Biochemist: What is the starting design, and how does it sit on its target, an 8-oxo-dGTP diphosphatase from unclassified Acidobacteriota?

Target: MVIDVVAAVIRRDGKILITQRLDDVDLARLWEFPGGKVEAGESFEVALQREILEELGVEIRIHEEFFTTEHDYITKSVRLHFYVCTILRGEPAPLAVADLRWIRPDELWNFEFPPADADLIARLARDVR

Starting nanobody: QVQLQESGGGLVQAGGSLRLSCAASGSISPFYNMGWYRQAPGKLRELVAAISRNGVTLYADSVKGRFTISRDNAKNTVYLQMNSLKAEDTAVYYCNARAANGGSRKEYWGQGTQVTVSS

Structural biologist: It lies across a target helix and its neighboring loops. All structures and binding effects here are computed, not measured. Numbering runs sequentially along each chain, without an antibody scheme.

The binder's Asn33 in CDR1 and Ser52 and Val56 in CDR2 gather around target Leu53. From CDR3, Arg98 forms salt bridges with target Glu39, Glu51 and Glu54, and Arg105 with Glu51, Glu54 and Glu55.

Biochemist: What happens with N54Y and L58Y in CDR2?

Structural biologist: This mutant is predicted to bind far worse. Originally, binder Asn54 rests against target Leu95, and binder Leu58 against target Gln49. With both tyrosines, the nanobody has no reliable placement. The rings may be too bulky, though neither can be blamed individually.

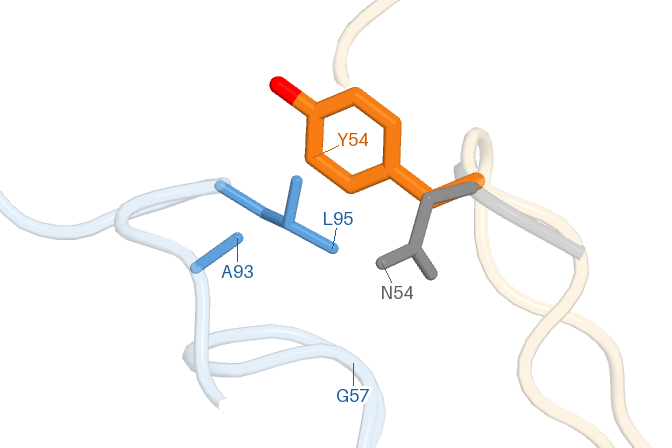
N54Y overlaid on the earlier pose near target Gly57, Ala93 and Leu95, with the old side chain gray, the new one orange and target residues blue. Only one of the repeated predictions is pictured each time, with dashes for its possible hydrogen bonds; the text counts only contacts that most of the models share.

Biochemist: And N33A with S52N?

Structural biologist: The pair is computed to be strongly unfavorable. Binder Asn33 hydrogen-bonds to the backbone of target Arg50 and Glu54, which alanine's side chain cannot do. Asparagine at binder position 52 would also put a larger polar group beside target Leu53. Either could matter, but the mutant's pose is too uncertain to tell.

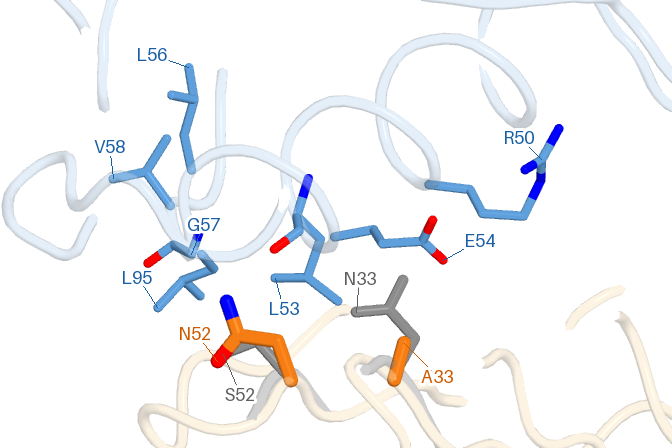
S52N and N33A overlaid on the earlier pose, near target Arg50, Leu53 and Glu54.

Biochemist: How about I28T, S52A and K106V?

Structural biologist: The modelled interface improves, making this the current lead. Binder Ala52 keeps serine's contact with target Leu53, and a methyl group plausibly suits that hydrophobic neighbor better. Binder positions 28 and 106 have no persistent target contact before or after, though they may contribute indirectly. Elsewhere, binder Asn54 gains a hydrogen bond to the backbone of target Gly57, while target Glu54 loses its hydrogen bond from Asn33 and its salt bridge from Arg98.

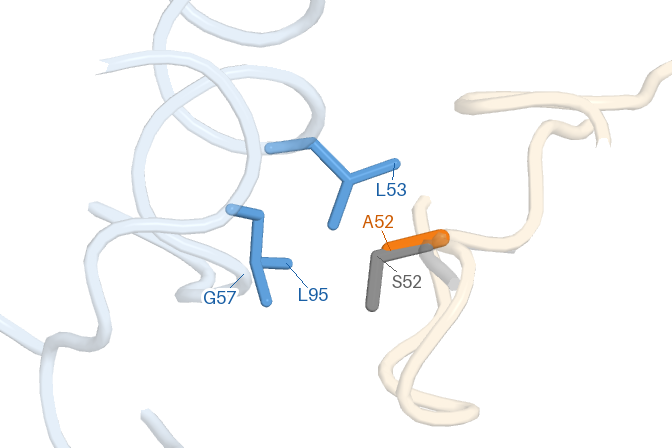
S52A beside target Leu53, Gly57 and Leu95.

Biochemist: What do R98W and R105K do to that lead?

Structural biologist: They are predicted to be highly deleterious. In the lead, binder Arg98 pairs with target Glu39, and binder Arg105 with target Glu51, Glu54 and Glu55. Tryptophan removes a charge, while lysine lacks the broad guanidinium group that can span several carboxylates. That may be why no dependable pose emerges.

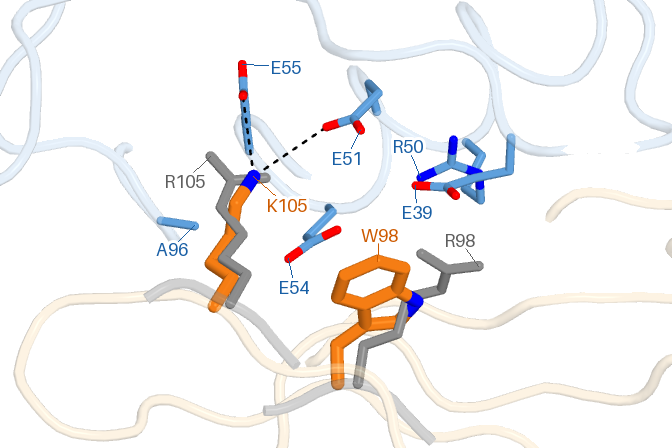
R105K and R98W with target Glu39, Glu51, Glu54 and Glu55.

Biochemist: What about N33Y, N54Q and R98N?

Structural biologist: Together they are predicted to be neutral, so the lead stays. Binder Tyr33 still lies against target Leu53 and Glu54, but without the hydrogen bond to the Arg50 backbone. Binder Gln54 and Asn98 only graze the target, giving up the Gly57 hydrogen bond and Glu39 salt bridge. New contacts may compensate, including binder Tyr32 with target Leu95 and framework Leu44 with target Ala40.

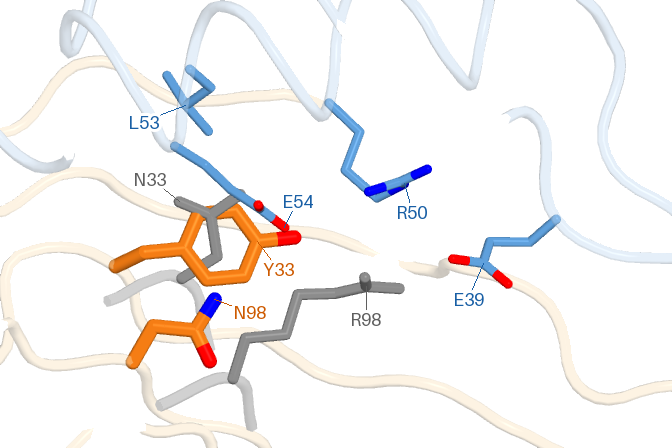
N33Y and R98N near target Glu39, Arg50, Leu53 and Glu54.

Biochemist: And N33T with A99G?

Structural biologist: This mutant is predicted to bind better and becomes the current lead. Binder Thr33 stays against target Leu53 and Glu54 without the hydrogen bond to Arg50, so that bond appears dispensable. Gly99 in CDR3, like the alanine before it, has no lasting target contact and might act through loop conformation. Binder Tyr32 gains contact with target Leu95 as binder Arg53 and Asn54 lose interactions there, and binder Val56 reaches target Glu59. The two substitutions' contributions cannot be separated.

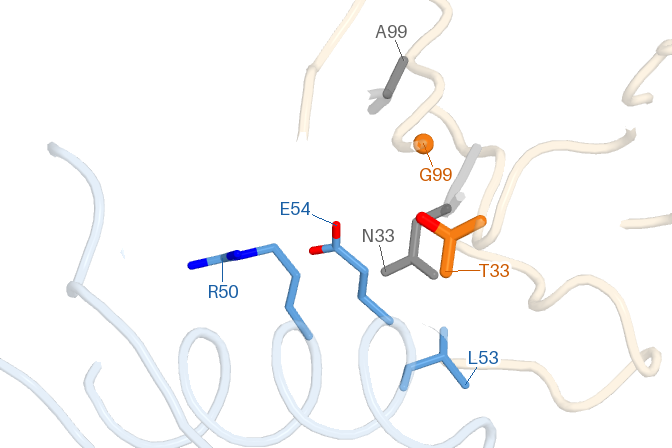
N33T and A99G with target Arg50, Leu53 and Glu54.

Biochemist: How does V56T with R98Y fare?

Structural biologist: The modelled interaction gets much weaker, leaving no trustworthy pose. Binder Val56 normally nestles against target Leu53, Gly57, Val58 and Glu59. Threonine has a similar shape but swaps a methyl for a hydroxyl, while tyrosine cannot reproduce the salt bridge from binder Arg98 to target Glu39. Both are possible costs.

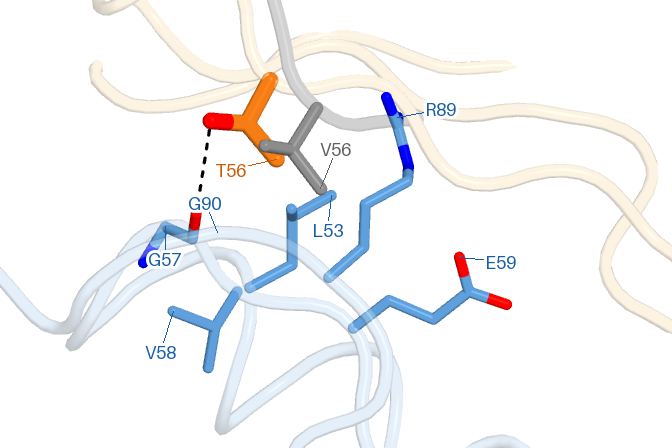
V56T beside target Leu53, Gly57, Val58 and Glu59.

Biochemist: And Y32H with V56L?

Structural biologist: The modelled interface deteriorates sharply. Binder His32 gains a hydrogen bond to the backbone of target Leu95 but loses tyrosine's contact with Glu54. Binder Leu56 keeps target Val58 and reaches Arg89, while leaving Leu53, Gly57 and Glu59. Valine's compact shape may therefore matter as well as its hydrophobicity.

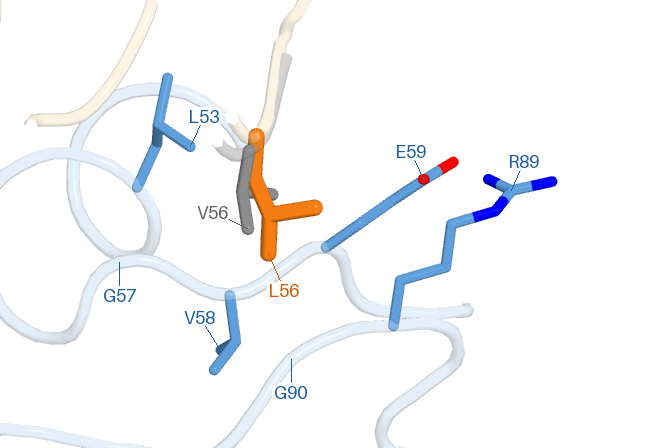
V56L near target Leu53, Val58, Glu59 and Arg89.

Biochemist: What comes of T33A and G99S?

Structural biologist: They are computed to be very unfavorable. Binder Ala33 retains target Glu54 but no longer reaches Leu53, and binder Ser99 adds no stable contact. Binder Arg98 regains its salt bridge to target Glu54, yet Arg105 loses packing against target Glu54 and Glu55, and framework Leu47 leaves target Val46. This suggests a looser fit along the helix.

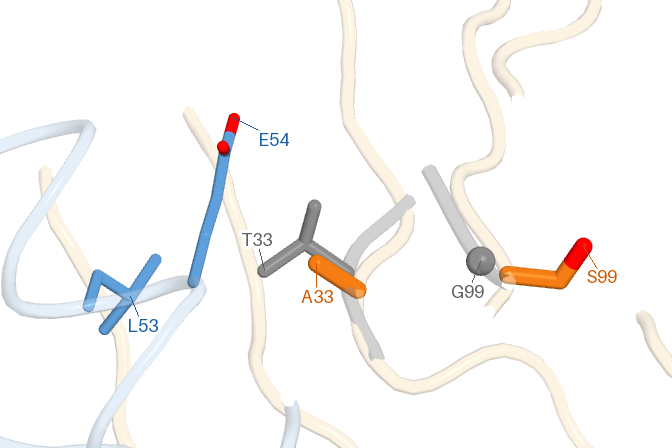
T33A and G99S with target Leu53 and Glu54.

Biochemist: What about A52S, G99L and N101S?

Structural biologist: The mutant is predicted to bind much worse, and its placement is unresolved. Binder Ser52 would return a hydroxyl to the vicinity of target Leu53. The lead's Gly99 and Asn101 make no consistent target contact, so contacts cannot explain their part, although leucine might restrict a bend that glycine allows.

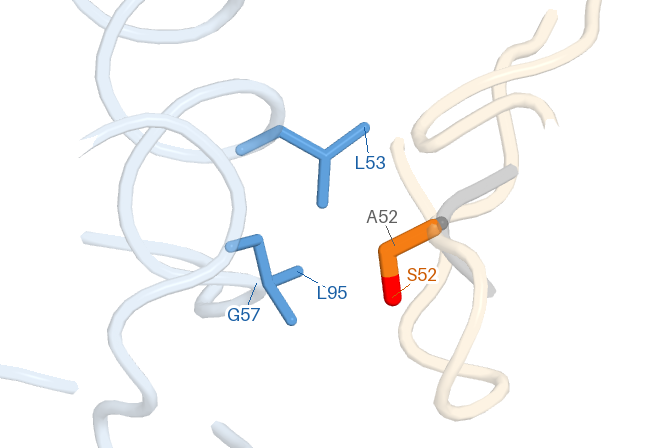
A52S beside target Leu53, Gly57 and Leu95.

Biochemist: And R98K with G102R, both in CDR3?

Structural biologist: The modelled interaction gets weaker. Binder Lys98 pairs with target Glu54 instead of Glu39 and remains near the positive charge of target Arg50. Binder Gly102 brushes target Asp24, whereas Arg102 finds no steady partner. Binder Thr33 also loses target Leu53, and binder Tyr32 loses target Glu54. Extra positive charge does not seem sufficient, even on this acidic surface.

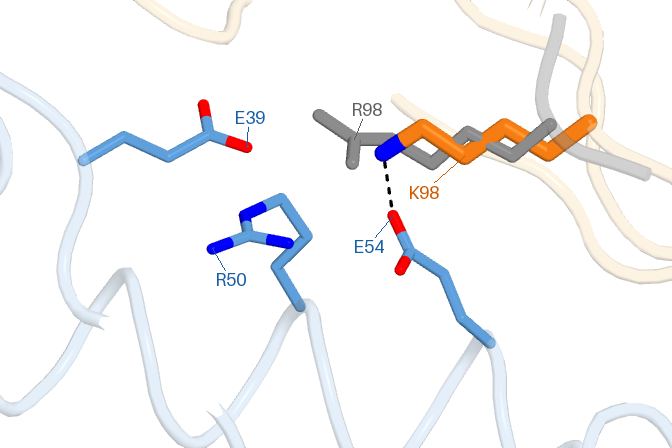
R98K with target Glu39, Arg50 and Glu54.

Biochemist: How do Y32I, A52E and T57I turn out?

Structural biologist: They are predicted to be strongly deleterious. Binder Ile32 keeps tyrosine's partners, and binder position 57 still only skims target Glu59. Binder Glu52 extends beyond target Leu53 to Gly57 and Leu95, while binder Asn54 loses its hydrogen bond to Gly57. A carboxylate between leucines, with no compensating charge, is a plausible cause.

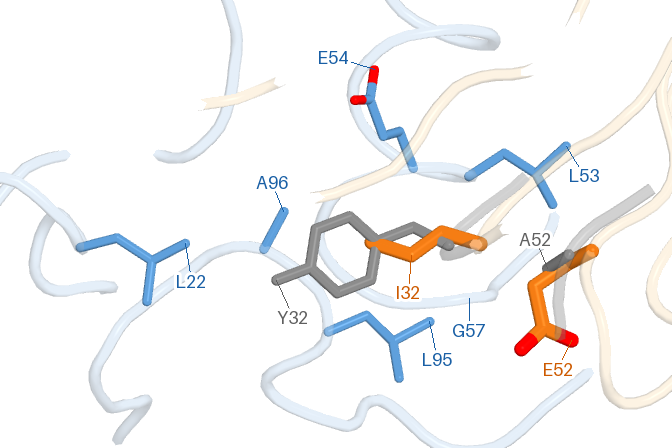
Y32I and A52E near target Leu53, Glu54, Gly57, Leu95 and Ala96.

Biochemist: What about Y32A and M34T in CDR1?

Structural biologist: The pair is predicted to be beneficial and is carried into the current lead. Binder Ala32 keeps target Glu54 and Leu95 but loses Ala96, and binder position 34 has no sustained target contact either way. Binder Asn54 now settles against target Gly57, and binder Leu58 against target Leu53. The smaller residues may let CDR2 seat more closely, though neither is tested alone.

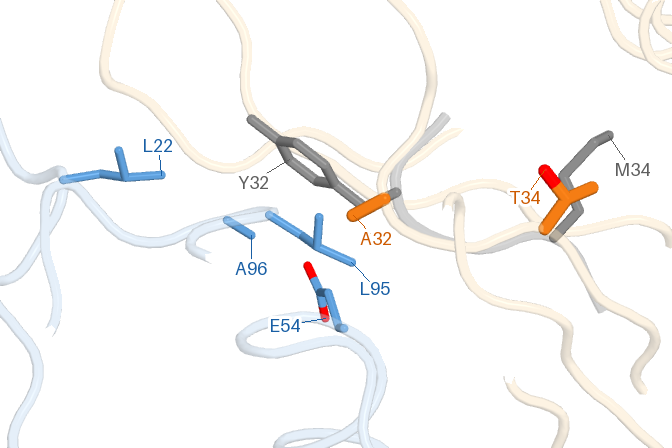
Y32A and M34T with target Leu22, Glu54, Leu95 and Ala96.

Biochemist: And T33I, A50G and R98N?

Structural biologist: That combination is computed to be highly unfavorable, with no credible pose. Isoleucine adds bulk where binder Thr33 meets target Leu53 and Glu54, glycine removes the methyl of binder Ala50 near Leu53, and Asn98 cannot form a salt bridge with target Glu39. R98N also appears in the neutral mutant, so its effect may depend on its neighbors.

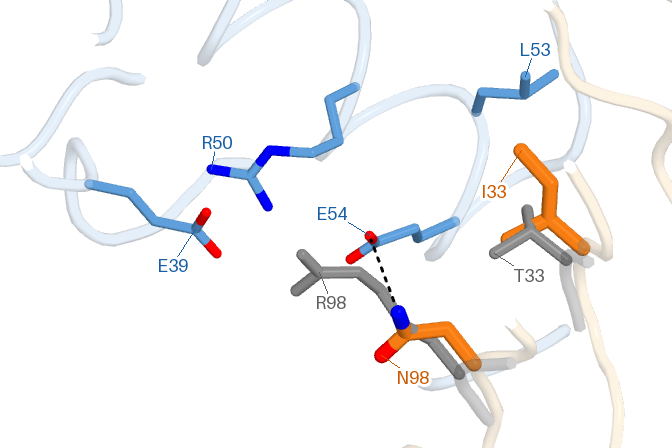
R98N and T33I near target Glu39, Arg50, Leu53 and Glu54.

Biochemist: What happens with G99N, G103S and S104R?

Structural biologist: The modelled interface deteriorates greatly. Binder Asn99 and Ser103 make only glancing contacts, like the glycines they replace, and binder Arg104 loses serine's faint contact with target Leu22 and Asp24. Binder Ala32 leaves target Leu95, and binder Ala100 replaces Arg105 against target Ala96. These modest shifts hardly explain the loss; altered CDR3 conformation might.

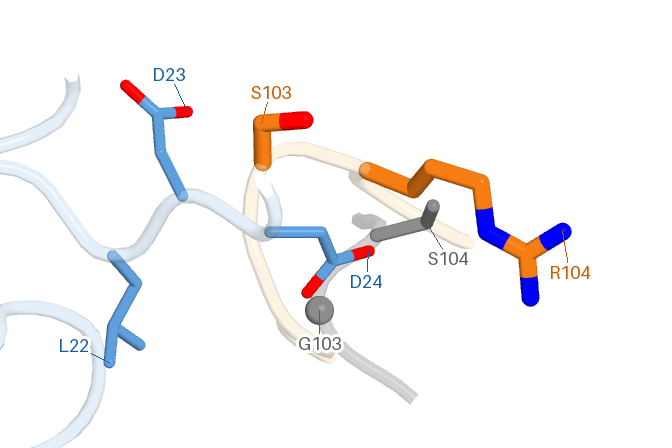
G103S and S104R near target Leu22, Asp23 and Asp24, with the old binder overlaid on the new pose.

Biochemist: Which design comes out best overall?

Structural biologist: The one carrying I28T, Y32A, N33T, M34T, S52A, A99G and K106V. It is predicted to bind far better than the start, with a confidently modelled interface.

Final nanobody: QVQLQESGGGLVQAGGSLRLSCAASGSTSPFATTGWYRQAPGKLRELVAAIARNGVTLYADSVKGRFTISRDNAKNTVYLQMNSLKAEDTAVYYCNARGANGGSRVEYWGQGTQVTVSS

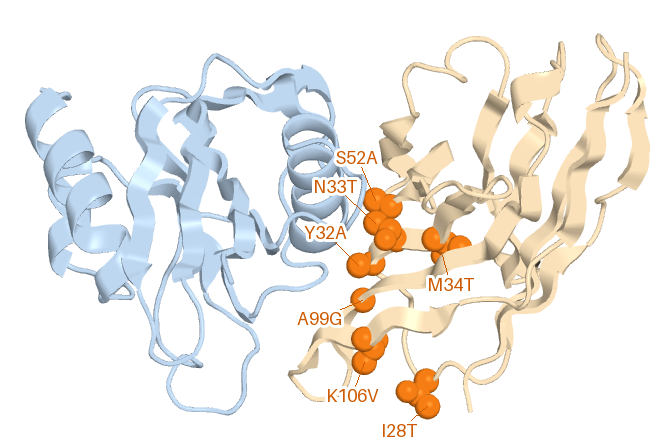
The final complex, with the target pale blue, the binder pale orange and side chains that differ from the start as orange spheres.

Biochemist: So what does this target want from a binder?

Structural biologist: The predictions favor close, largely nonpolar packing around target Leu53, supplied by binder Thr33, Ala52, Val56 and Leu58. Alanine suffices at binder position 32, Asn54 hydrogen-bonds to the target's Gly57 backbone, and framework Leu44 and Leu47 extend the contact to target Ala40, Gly41 and Val46. For the acidic patch, they favor binder Arg105 against target Glu51, Glu54 and Glu55, and binder Arg98 against target Glu39, although one combination tolerates losing Arg98. Glycine is preferred at binder position 99.

They disfavor polar or charged residues at binder position 52, threonine or leucine at 56, aromatics at 98, and larger residues at 99. Because every mutant combines substitutions, each of these preferences remains an inference.